Mutating a nanobody against a pyridoxamine 5'-phosphate oxidase family protein

Target, pyridoxamine 5'-phosphate oxidase family protein: MRRNEFEVNDKQASIALLNECDYGTLCLLDKTVPYGVPLNFACWEEGIVFHGAKEGKKMELIARNNAASFNAVSCYSYIPSYFSHTSAACPATQFFASVSMGGEIVIIDNAEQKASALNALMQKLQPEKRYETIDVQNPIYTKMVEKTAIFKLEPTWMTMKLKLGQQLSKEKKEDFIAQLEERGTPLDRITAQAMRATL

Starting nanobody, numbered sequentially along the chain: DVQLVESGGGVVQPGGSLRLSCVASGYIYKPSYTGWYRQAPGKEREKVAHIYSNGGTEYADSAKGRFTISRDESKNTVYLQMNSLRPEDTAAYYCRAFLVRVLADYWGQGTLVTVSS

In silico complex, binder last:
């Protein structure tokens, strides 16, 4: 991959992208082998939080080594090779944006903090609400909060990557935009509008 | 066509308060964050506060404890409540909305805040 032309150092944009991704992949160490698990997540108190069962492989790995990384991807359109007016396959590519981060996982044990994190996850999942706010004093939640494991990745680094043809000439960008609009899927319209922002 | 219109600026004495409003129209997609920026004469524009789509907020150090950003989704309005104003808060204040998925960046025209005795 080319050097810095695909990296974005904008914390606010990274948080915005994370808020709009439904799930990402948490990467843990299983001795010398990476172990990836897709998880729903939410931004919470300078990190990201996840919920899950108190036992299982994920918890065992975290207990042994709490170093982790995380990646969430927001897709843009696939760019077929013929958008470059060639029969060669080489120009075909997938446009996307992603956030990667790394740091350490901490287990959240305090019941009030667990409820706060669970509310952040629910606010992302179900922004229309239609449920009682999670509160440890409410008997319908007391056991659920106790039984749920909450883990937070506290990032020591975070990067956003953007692959959207931003290095292309104005003419080539306009040509791709026109072809995306002609193909016209909902994602193609989003991609074309994002490409216009780079002109 | 997205438009952001600020209001609520004015002249106030040190220690006073002002509430800025940013009314938005024309969004196709909900903004990823909305925020307030300010620019004093001869200085670079700087962040004051952001509110994200999930309700999370961020403040510049100069604003913490004195300013509060909030949102009324029914009115498509974002507010900046400014308390304990100081002469160094004198600036043009701008509303910004950012839509990360389409890389769209929208700015209002600004509203002037002057803090002087």
């Amino acid at each position: 991959m080319r050097r810095n032309e695909f990296e974005v150092n904008d914390k606010q944009a990274s948080i915005a992208l994370l808020n709009e991704c439904d799930y990402g992949t948490l990467c843990l160490l299983d001795k010398t082998v990476p172990y990836g698990v897709p998880l729903n997540f939410a931004c919470w108190e300078e990190g990201i939080v996840f919920h899950g069962a108190k036992e299982g492989k994920k918890m065992e790995l975290i207990a042994r080594n709490n170093a982790a990384s995380f990646n969430a991807v927001s897709c843009y359109s696939y760019i077929p090779s013929y958008f470059s007016h060639t029969s060669a396959a080489c120009p075909a590519t997938q446009f996307f944006a992603s956030v990667s981060m790394g740091g350490e996982i901490v287990i959240i044990d305090n019941a009030e903090q667990k409820a706060s994190a669970l509310n952040a996850l629910m606010q992302k999942l179900q922004p229309e609400k239609r449920y009682e706010t999670i509160d440890v004093q409410n008997p319908i939640y007391t056991k659920m909060v106790e039984k749920t494991a909450i883990f937070k990745l506290e990032p020591t680094w975070m990067t956003m990557k953007l692959k959207l043809g931003q290095q292309l000439s104005k003419e080539k960008k306009e040509d791709f935009i026109a072809q995306l609009e002609e193909r016209g899927t909902p994602l193609d319209r989003i991609t074309a509008q994002a490409m216009r922002a780079t002109l | 066509d997205v438009q952001l219109v600020e209001s609520g600026g004015g002249v106030v004495q040190p220690g006073g308060s002002l509430r800025l409003s940013c009314v938005a129209s024309g969004y196709i997609y909900k903004p990823s964050y909305t925020g307030w920026y300010r620019q004093a004469p001869g200085k670079e524009r700087e962040k004051v506060a952001h509110i994200y789509s999930n309700g999370g907020t961020e403040y510049a150090d100069s604003a913490k404890g004195r300013f509060t950003i909030s949102r009324d989704e029914s009115k498509n309005t974002v507010y900046l409540q400014m308390n304990s104003l100081r002469p160094e808060d004198t600036a043009a204040y701008y509303c910004r909305a950012f839509l990360v998925r389409v890389l769209a960046d929208y700015w209002g025209q600004g509203t002037l805040v002057t803090v002087s005795s």

All structures and outcomes here are model predictions, untested by experiment.

Mutant 1 combines p.Tyr29Trp in CDR1, p.Tyr52Gln in CDR2 and p.Leu103Ala in CDR3. In the starting template, Tyr29 grazes target Ile190 and Gln193, Tyr52 rests on target Ile15, and Leu103 meets target Ala194. With these mutations, the binder is predicted to bind far less readily. It cannot be placed reliably; lost nonpolar surface at 52 and 103 may contribute, but no mutation is isolated.

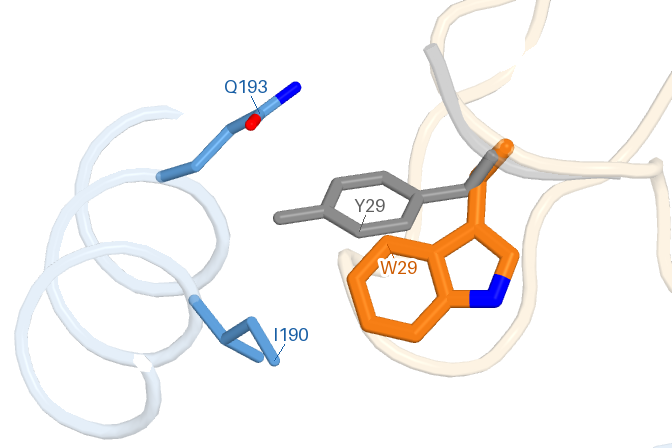
p.Tyr29Trp overlaid on the template's pose near target Ile190 and Gln193, with the old side chain gray, the new one orange and target residues blue. These views use one predicted model apiece and draw its polar contacts as dashes; the text goes by what most predictions agree on, which may be fewer bonds.

Mutant 2 carries p.Ser32Lys. This CDR1 serine lies against target Ala16 and hydrogen-bonds to target Glu20. Predicted affinity, with the template as reference, decreases sharply. No dependable binding mode emerges. Although lysine could pair with glutamate, it is probably too long for a spot so close to the target helix.

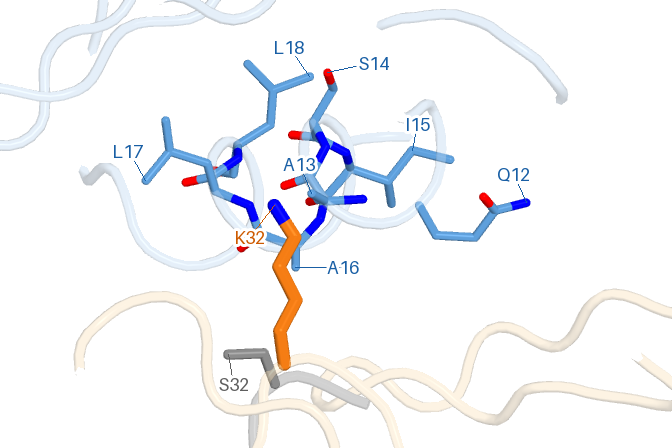
p.Ser32Lys overlaid on the template's pose, beside target residues Gln12 through Leu18.

Mutant 3 combines p.Ser32His, p.Glu58Ser and p.Arg101Glu. Ser32 touches target Ala16 and Glu20, while Glu58 skims target Lys11, Gln12 and Ile15. Arg101, in CDR3, lies on target Ile190 and hydrogen-bonds to target Ser74, the Cys75 backbone and, through its own backbone, Tyr76. The predicted result for binding is a large loss, and the complex is left uncertain. Glutamate cannot donate arginine's side-chain hydrogen bonds and histidine may crowd the helix, so either could be responsible.

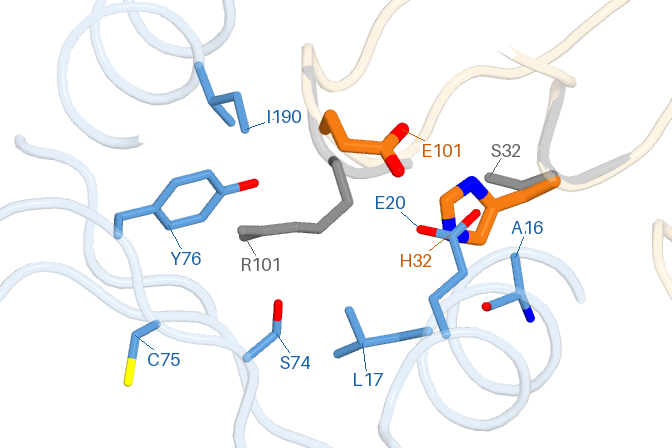
p.Arg101Glu and p.Ser32His overlaid on the template's pose, with target Ala16, Glu20, Ser74, Cys75, Tyr76 and Ile190.

Mutant 4 carries p.Tyr52Met, replacing the ring on target Ile15. Following this mutation, the binder is expected to bind more weakly. Its position is unresolved. Methionine is nonpolar but flexible, so the site may prefer a broad, rigid aromatic face.

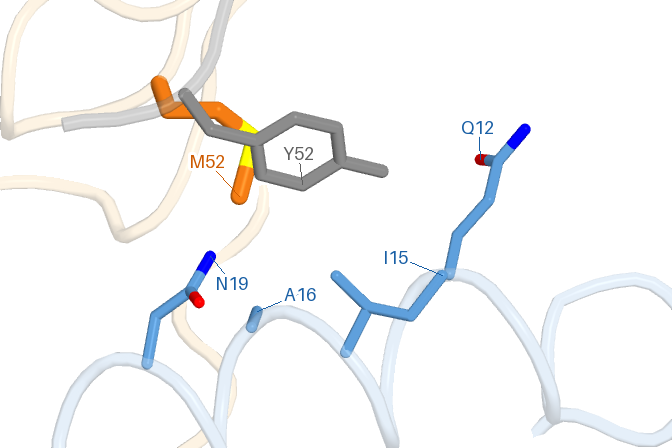
p.Tyr52Met with target Gln12, Ile15, Ala16 and Asn19.

Mutant 5 carries p.Val102Ile, where CDR3 leans on target Ile190 and Gln193. It would seem that this leaves predicted affinity higher. Isoleucine keeps the same partners, and its extra carbon probably fills the space against this helix better while preserving the branched shape. This becomes the template.

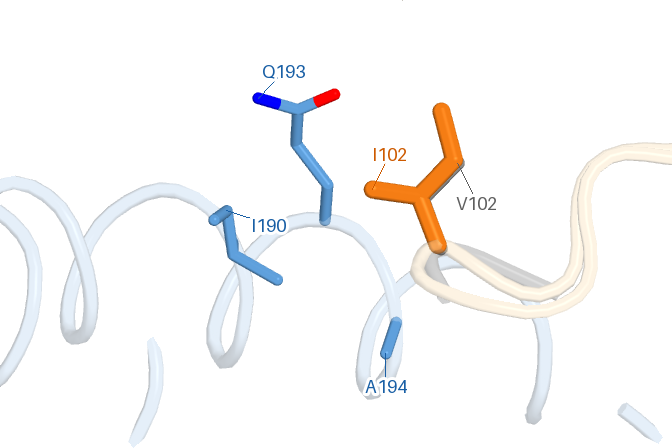
p.Val102Ile with target Ile190, Gln193 and Ala194.

Mutant 6 combines p.Tyr52Met, p.Arg96Gly and p.Leu103Val. Tyr52 now covers target Gln12 and Ile15, Arg96 brushes target Glu5, and Leu103 touches target Phe6 and Ala194. Swap these in and the model gives a much weaker binder, without a trustworthy placement. Met52 is already unfavorable alone; shortening residue 103 or loosening CDR3 with glycine may add to the loss.

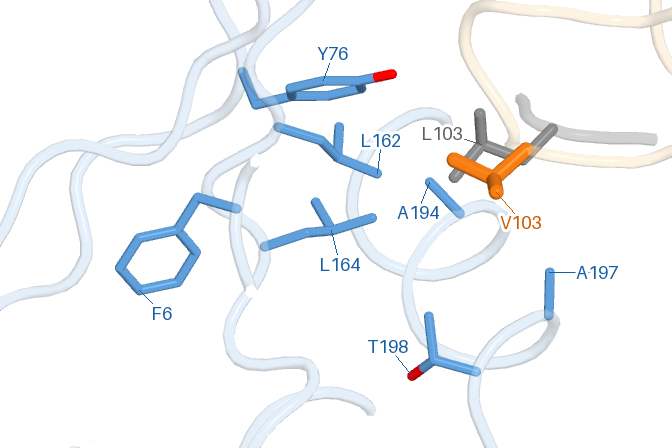
p.Leu103Val with target Phe6, Tyr76, Leu162 and Ala194.

Mutant 7 combines p.Tyr29Phe, p.Tyr33Arg and p.Ser53Gly. Tyr33 lies against target Gln12, while Tyr29 and Ser53 only skirt target Ile190 and Asn19, respectively. So altered, the binder is predicted to engage the target far less readily. No settled complex results. Trading the ring at 33 for a flexible, charged chain is a plausible but unisolated cause.

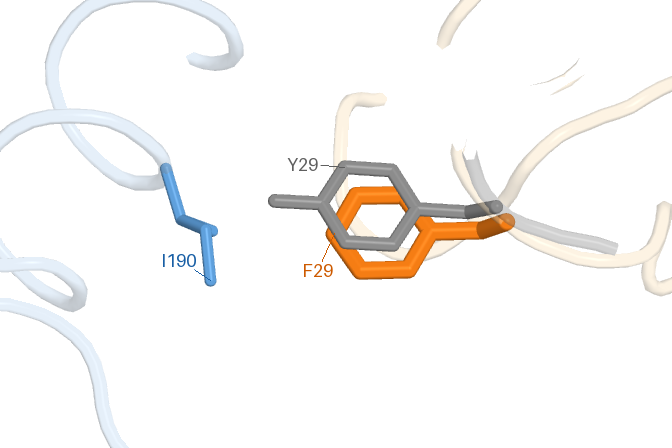
p.Tyr29Phe overlaid on the template's pose beside target Ile190.

Mutant 8 carries p.Leu103Asn, at the leucine touching target Phe6 and Ala194. Computed affinity relative to the template falls steeply, and the binding mode becomes uncertain. A short polar amide presumably suits these nonpolar neighbors poorly.

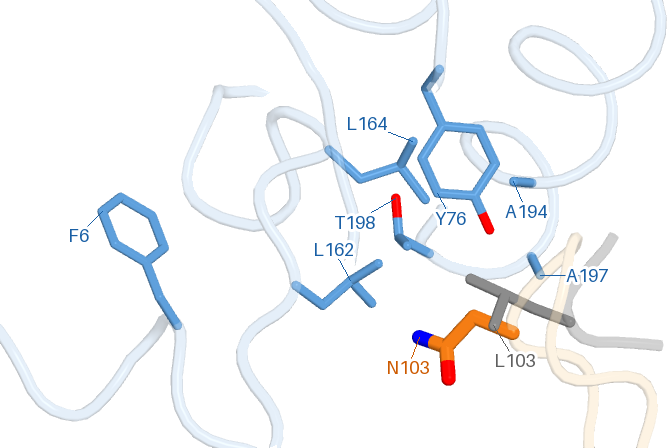
p.Leu103Asn with target Phe6, Tyr76, Leu162 and Ala194.

Mutant 9 combines p.Tyr52Lys, p.Glu58Gly and p.Ile102Val. In the template, Tyr52 contacts target Gln12 and Ile15, Glu58 forms a salt bridge with target Lys11, and Ile102 meets target Ile190 and Gln193. For binding, the prediction is a large loss, with no credible placement. Removing the ring, the charge pair and the earlier gain at 102 could each contribute.

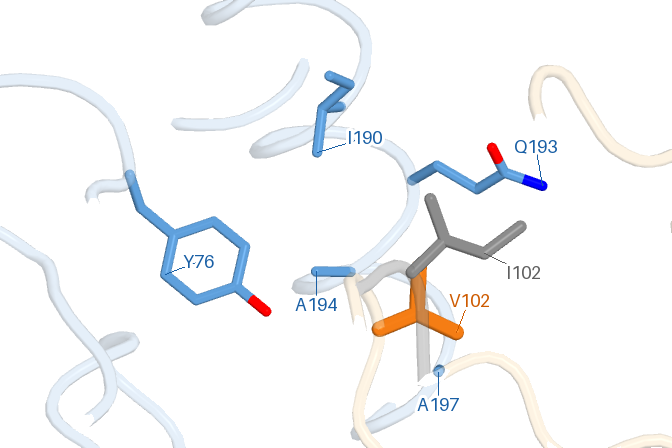
p.Ile102Val with target Tyr76, Ile190, Gln193, Ala194 and Ala197.

Mutant 10 pairs p.Tyr33Phe with p.Leu99Val. Tyr33 rests on target Gln12; Leu99 has no lasting target partner. Following these mutations, the binder is predicted to bind more strongly. Phe33 keeps the Gln12 contact, suggesting the hydroxyl is dispensable, and Val99 stays clear of the target. Binder Asn54 loses its packing against target Asn19, and binder Glu58 nears the like-charged target Glu46, so the contacts do not explain the gain. Both mutations enter the template.

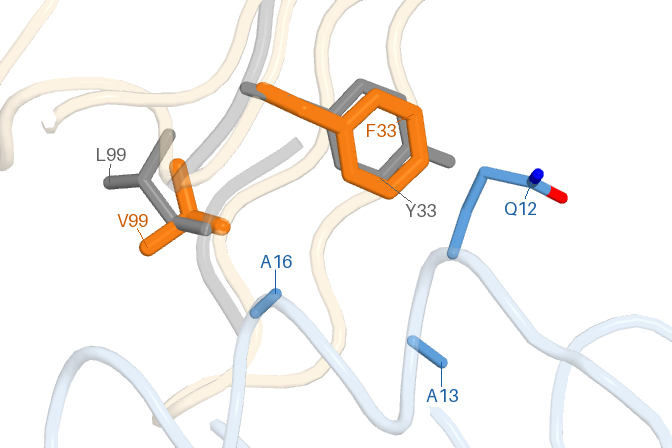
p.Tyr33Phe and p.Leu99Val with target Gln12, Ala13 and Ala16.

Mutant 11 combines p.Tyr52Trp, p.Gly56Ser and p.Phe98Leu. Tyr52 touches target Gln12 and Ile15, Gly56 makes no steady contact, and Phe98 touches target Phe6 and Ala13. Together they appear to leave predicted affinity higher. Trp52 spans target Ile15 and Ala16, Ser56 reaches target Gln123, and Leu98 keeps only Ala13. Binder Tyr29 settles on target Ile190, and binder His50 hydrogen-bonds to target Gln12. In exchange, binder Ser32 leaves target Ala16, binder Glu58 loses its bonds to target Lys11 and Gln12, and binder Asp105 approaches the like-charged target Asp10. The larger ring may cover the helix better, though its share is unknown. All three enter the template.

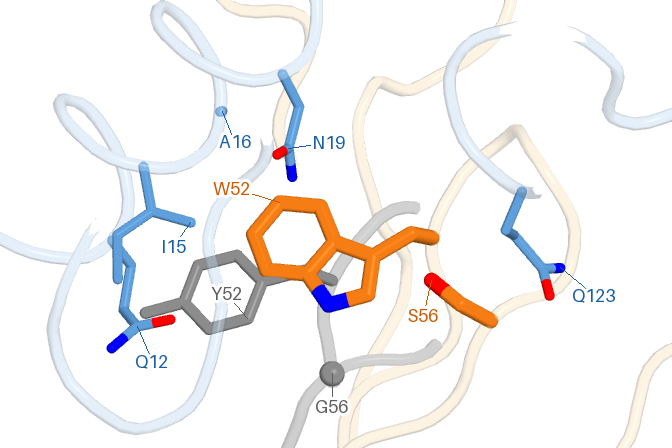
p.Tyr52Trp and p.Gly56Ser with target Gln12, Ile15, Ala16, Asn19 and Gln123.

Mutant 12 carries the reversion p.Leu98Phe, at the residue facing target Ala13. Swap it in and the binder ends up weaker in the model. Phe98 still meets Ala13, binder Ser32 regains target Ala16, and binder Val100 touches target Glu20. However, binder Arg96 loses a salt bridge to target Asp10, even as Asp105 moves clear of that aspartate. Leucine's smaller bulk probably seats CDR3 better here.

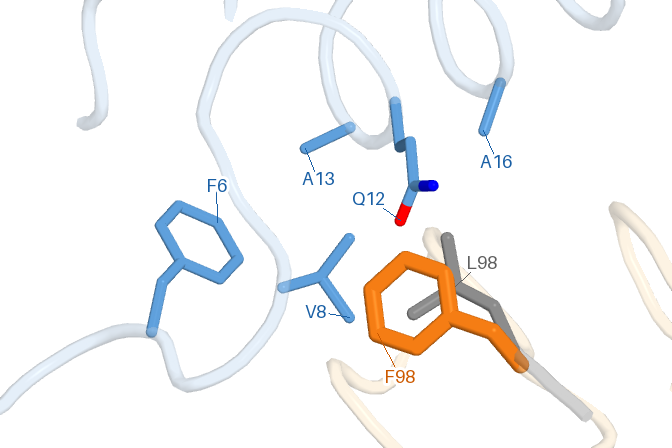
p.Leu98Phe with target Phe6, Val8, Gln12, Ala13 and Ala16.

Mutant 13 combines p.Leu98Met, p.Leu103Met and p.Asp105Ser. Leu98 touches target Ala13, Leu103 touches target Leu162 and Ala194, and Asp105 sits near target Asp10. Carrying these, the binder is expected to bind less readily. Met98 keeps Ala13, Met103 adds target Phe6 and Tyr76, and Ser105 removes the like-charge pairing. These contacts do not account for the loss, though methionine's flexibility may be a cost.

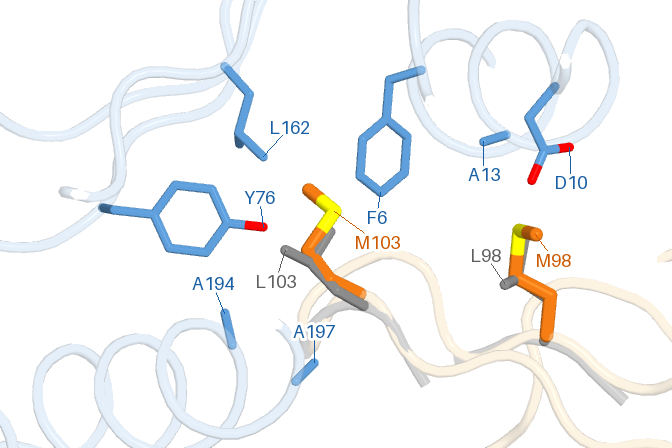
p.Leu103Met and p.Leu98Met with target Phe6, Asp10, Ala13, Tyr76, Leu162 and Ala194.

Mutant 14 pairs p.Ile28Thr with p.Lys30Ser, at CDR1 positions lacking steady target contacts. Predicted affinity is roughly maintained. Thr28 just reaches target Gln193 and Ser30 remains free, consistent with both being peripheral. The template is unchanged.

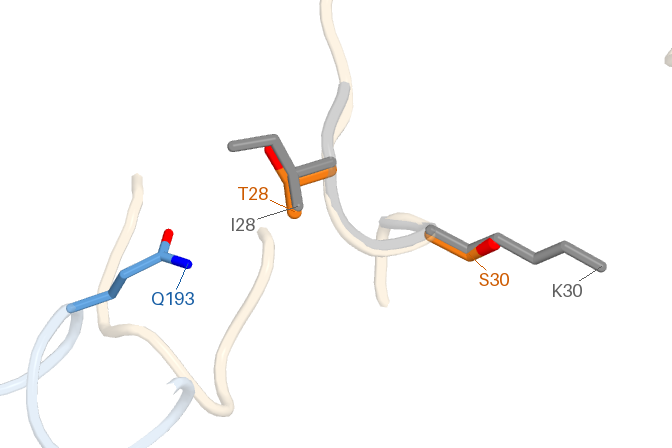
p.Ile28Thr and p.Lys30Ser with target Gln193.

Mutant 15 carries p.Leu103Lys, at the leucine against target Leu162 and Ala194. The computed result for binding is a loss relative to the template. Lysine keeps both partners and adds target Phe6. Binder Arg101 loses its hydrogen bond to target Ser74, binder Arg96 trades its salt bridge with target Asp10 for a hydrogen bond to target Asn9, and Asp105 moves away from Asp10. The hydrocarbon stem may partly mimic leucine while the charge suits this nonpolar patch poorly.

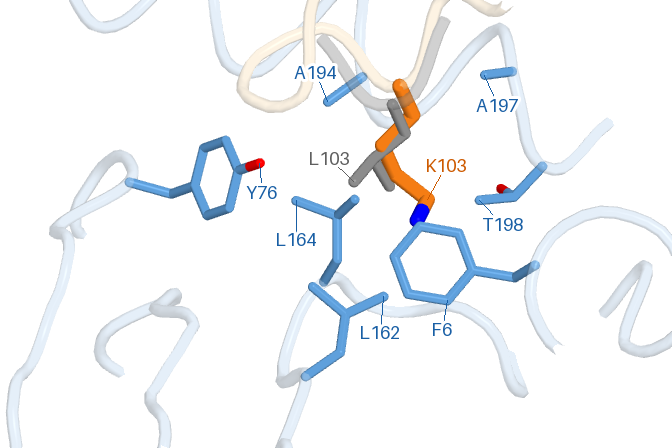
p.Leu103Lys with target Phe6, Tyr76, Leu162 and Ala194.

The best design is mutant 11, carrying p.Tyr33Phe, p.Tyr52Trp, p.Gly56Ser, p.Phe98Leu, p.Leu99Val and p.Val102Ile. It is predicted to bind far better than the starting nanobody, with moderate confidence in the modelled interface.

Final sequence: DVQLVESGGGVVQPGGSLRLSCVASGYIYKPSFTGWYRQAPGKEREKVAHIWSNGSTEYADSAKGRFTISRDESKNTVYLQMNSLRPEDTAAYYCRALVVRILADYWGQGTLVTVSS

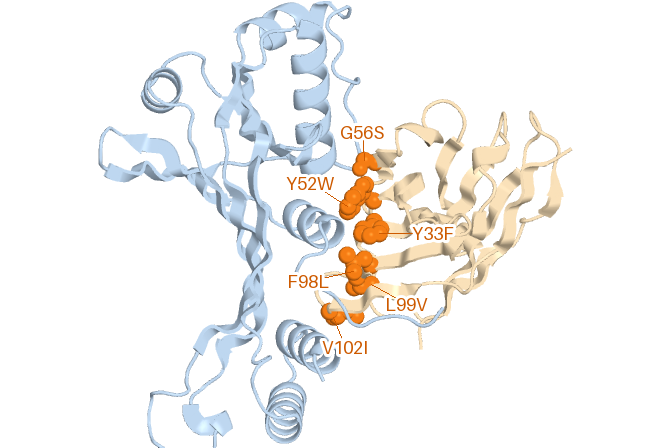
The final complex, with the target pale blue, the binder pale orange and side chains that differ from the start as orange spheres.

Along the target helix from Gln12 to Glu20, the predictions favor aromatic rings at binder positions 33 and 52, a small hydrogen-bonding serine at 32, and leucine over phenylalanine at 98. On the patch formed by target Leu162, Ile190, Gln193 and Ala194, they favor branched nonpolar side chains: isoleucine at 102 and leucine at 103.

The favored design also keeps binder His50 bonded to target Gln12, Asn54 and Ser56 against target Gln123, Arg96 paired with target Asp10, Val100 on target Ala13, Ala16 and Leu17, and Arg101 bonded to target Ser74 through Tyr76, although none of these is tested alone. Binder positions 28 and 30 appear tolerant. The predictions argue against long side chains at 32, nonaromatic ones at 52, and polar or charged ones at 103, even when they touch more of the target.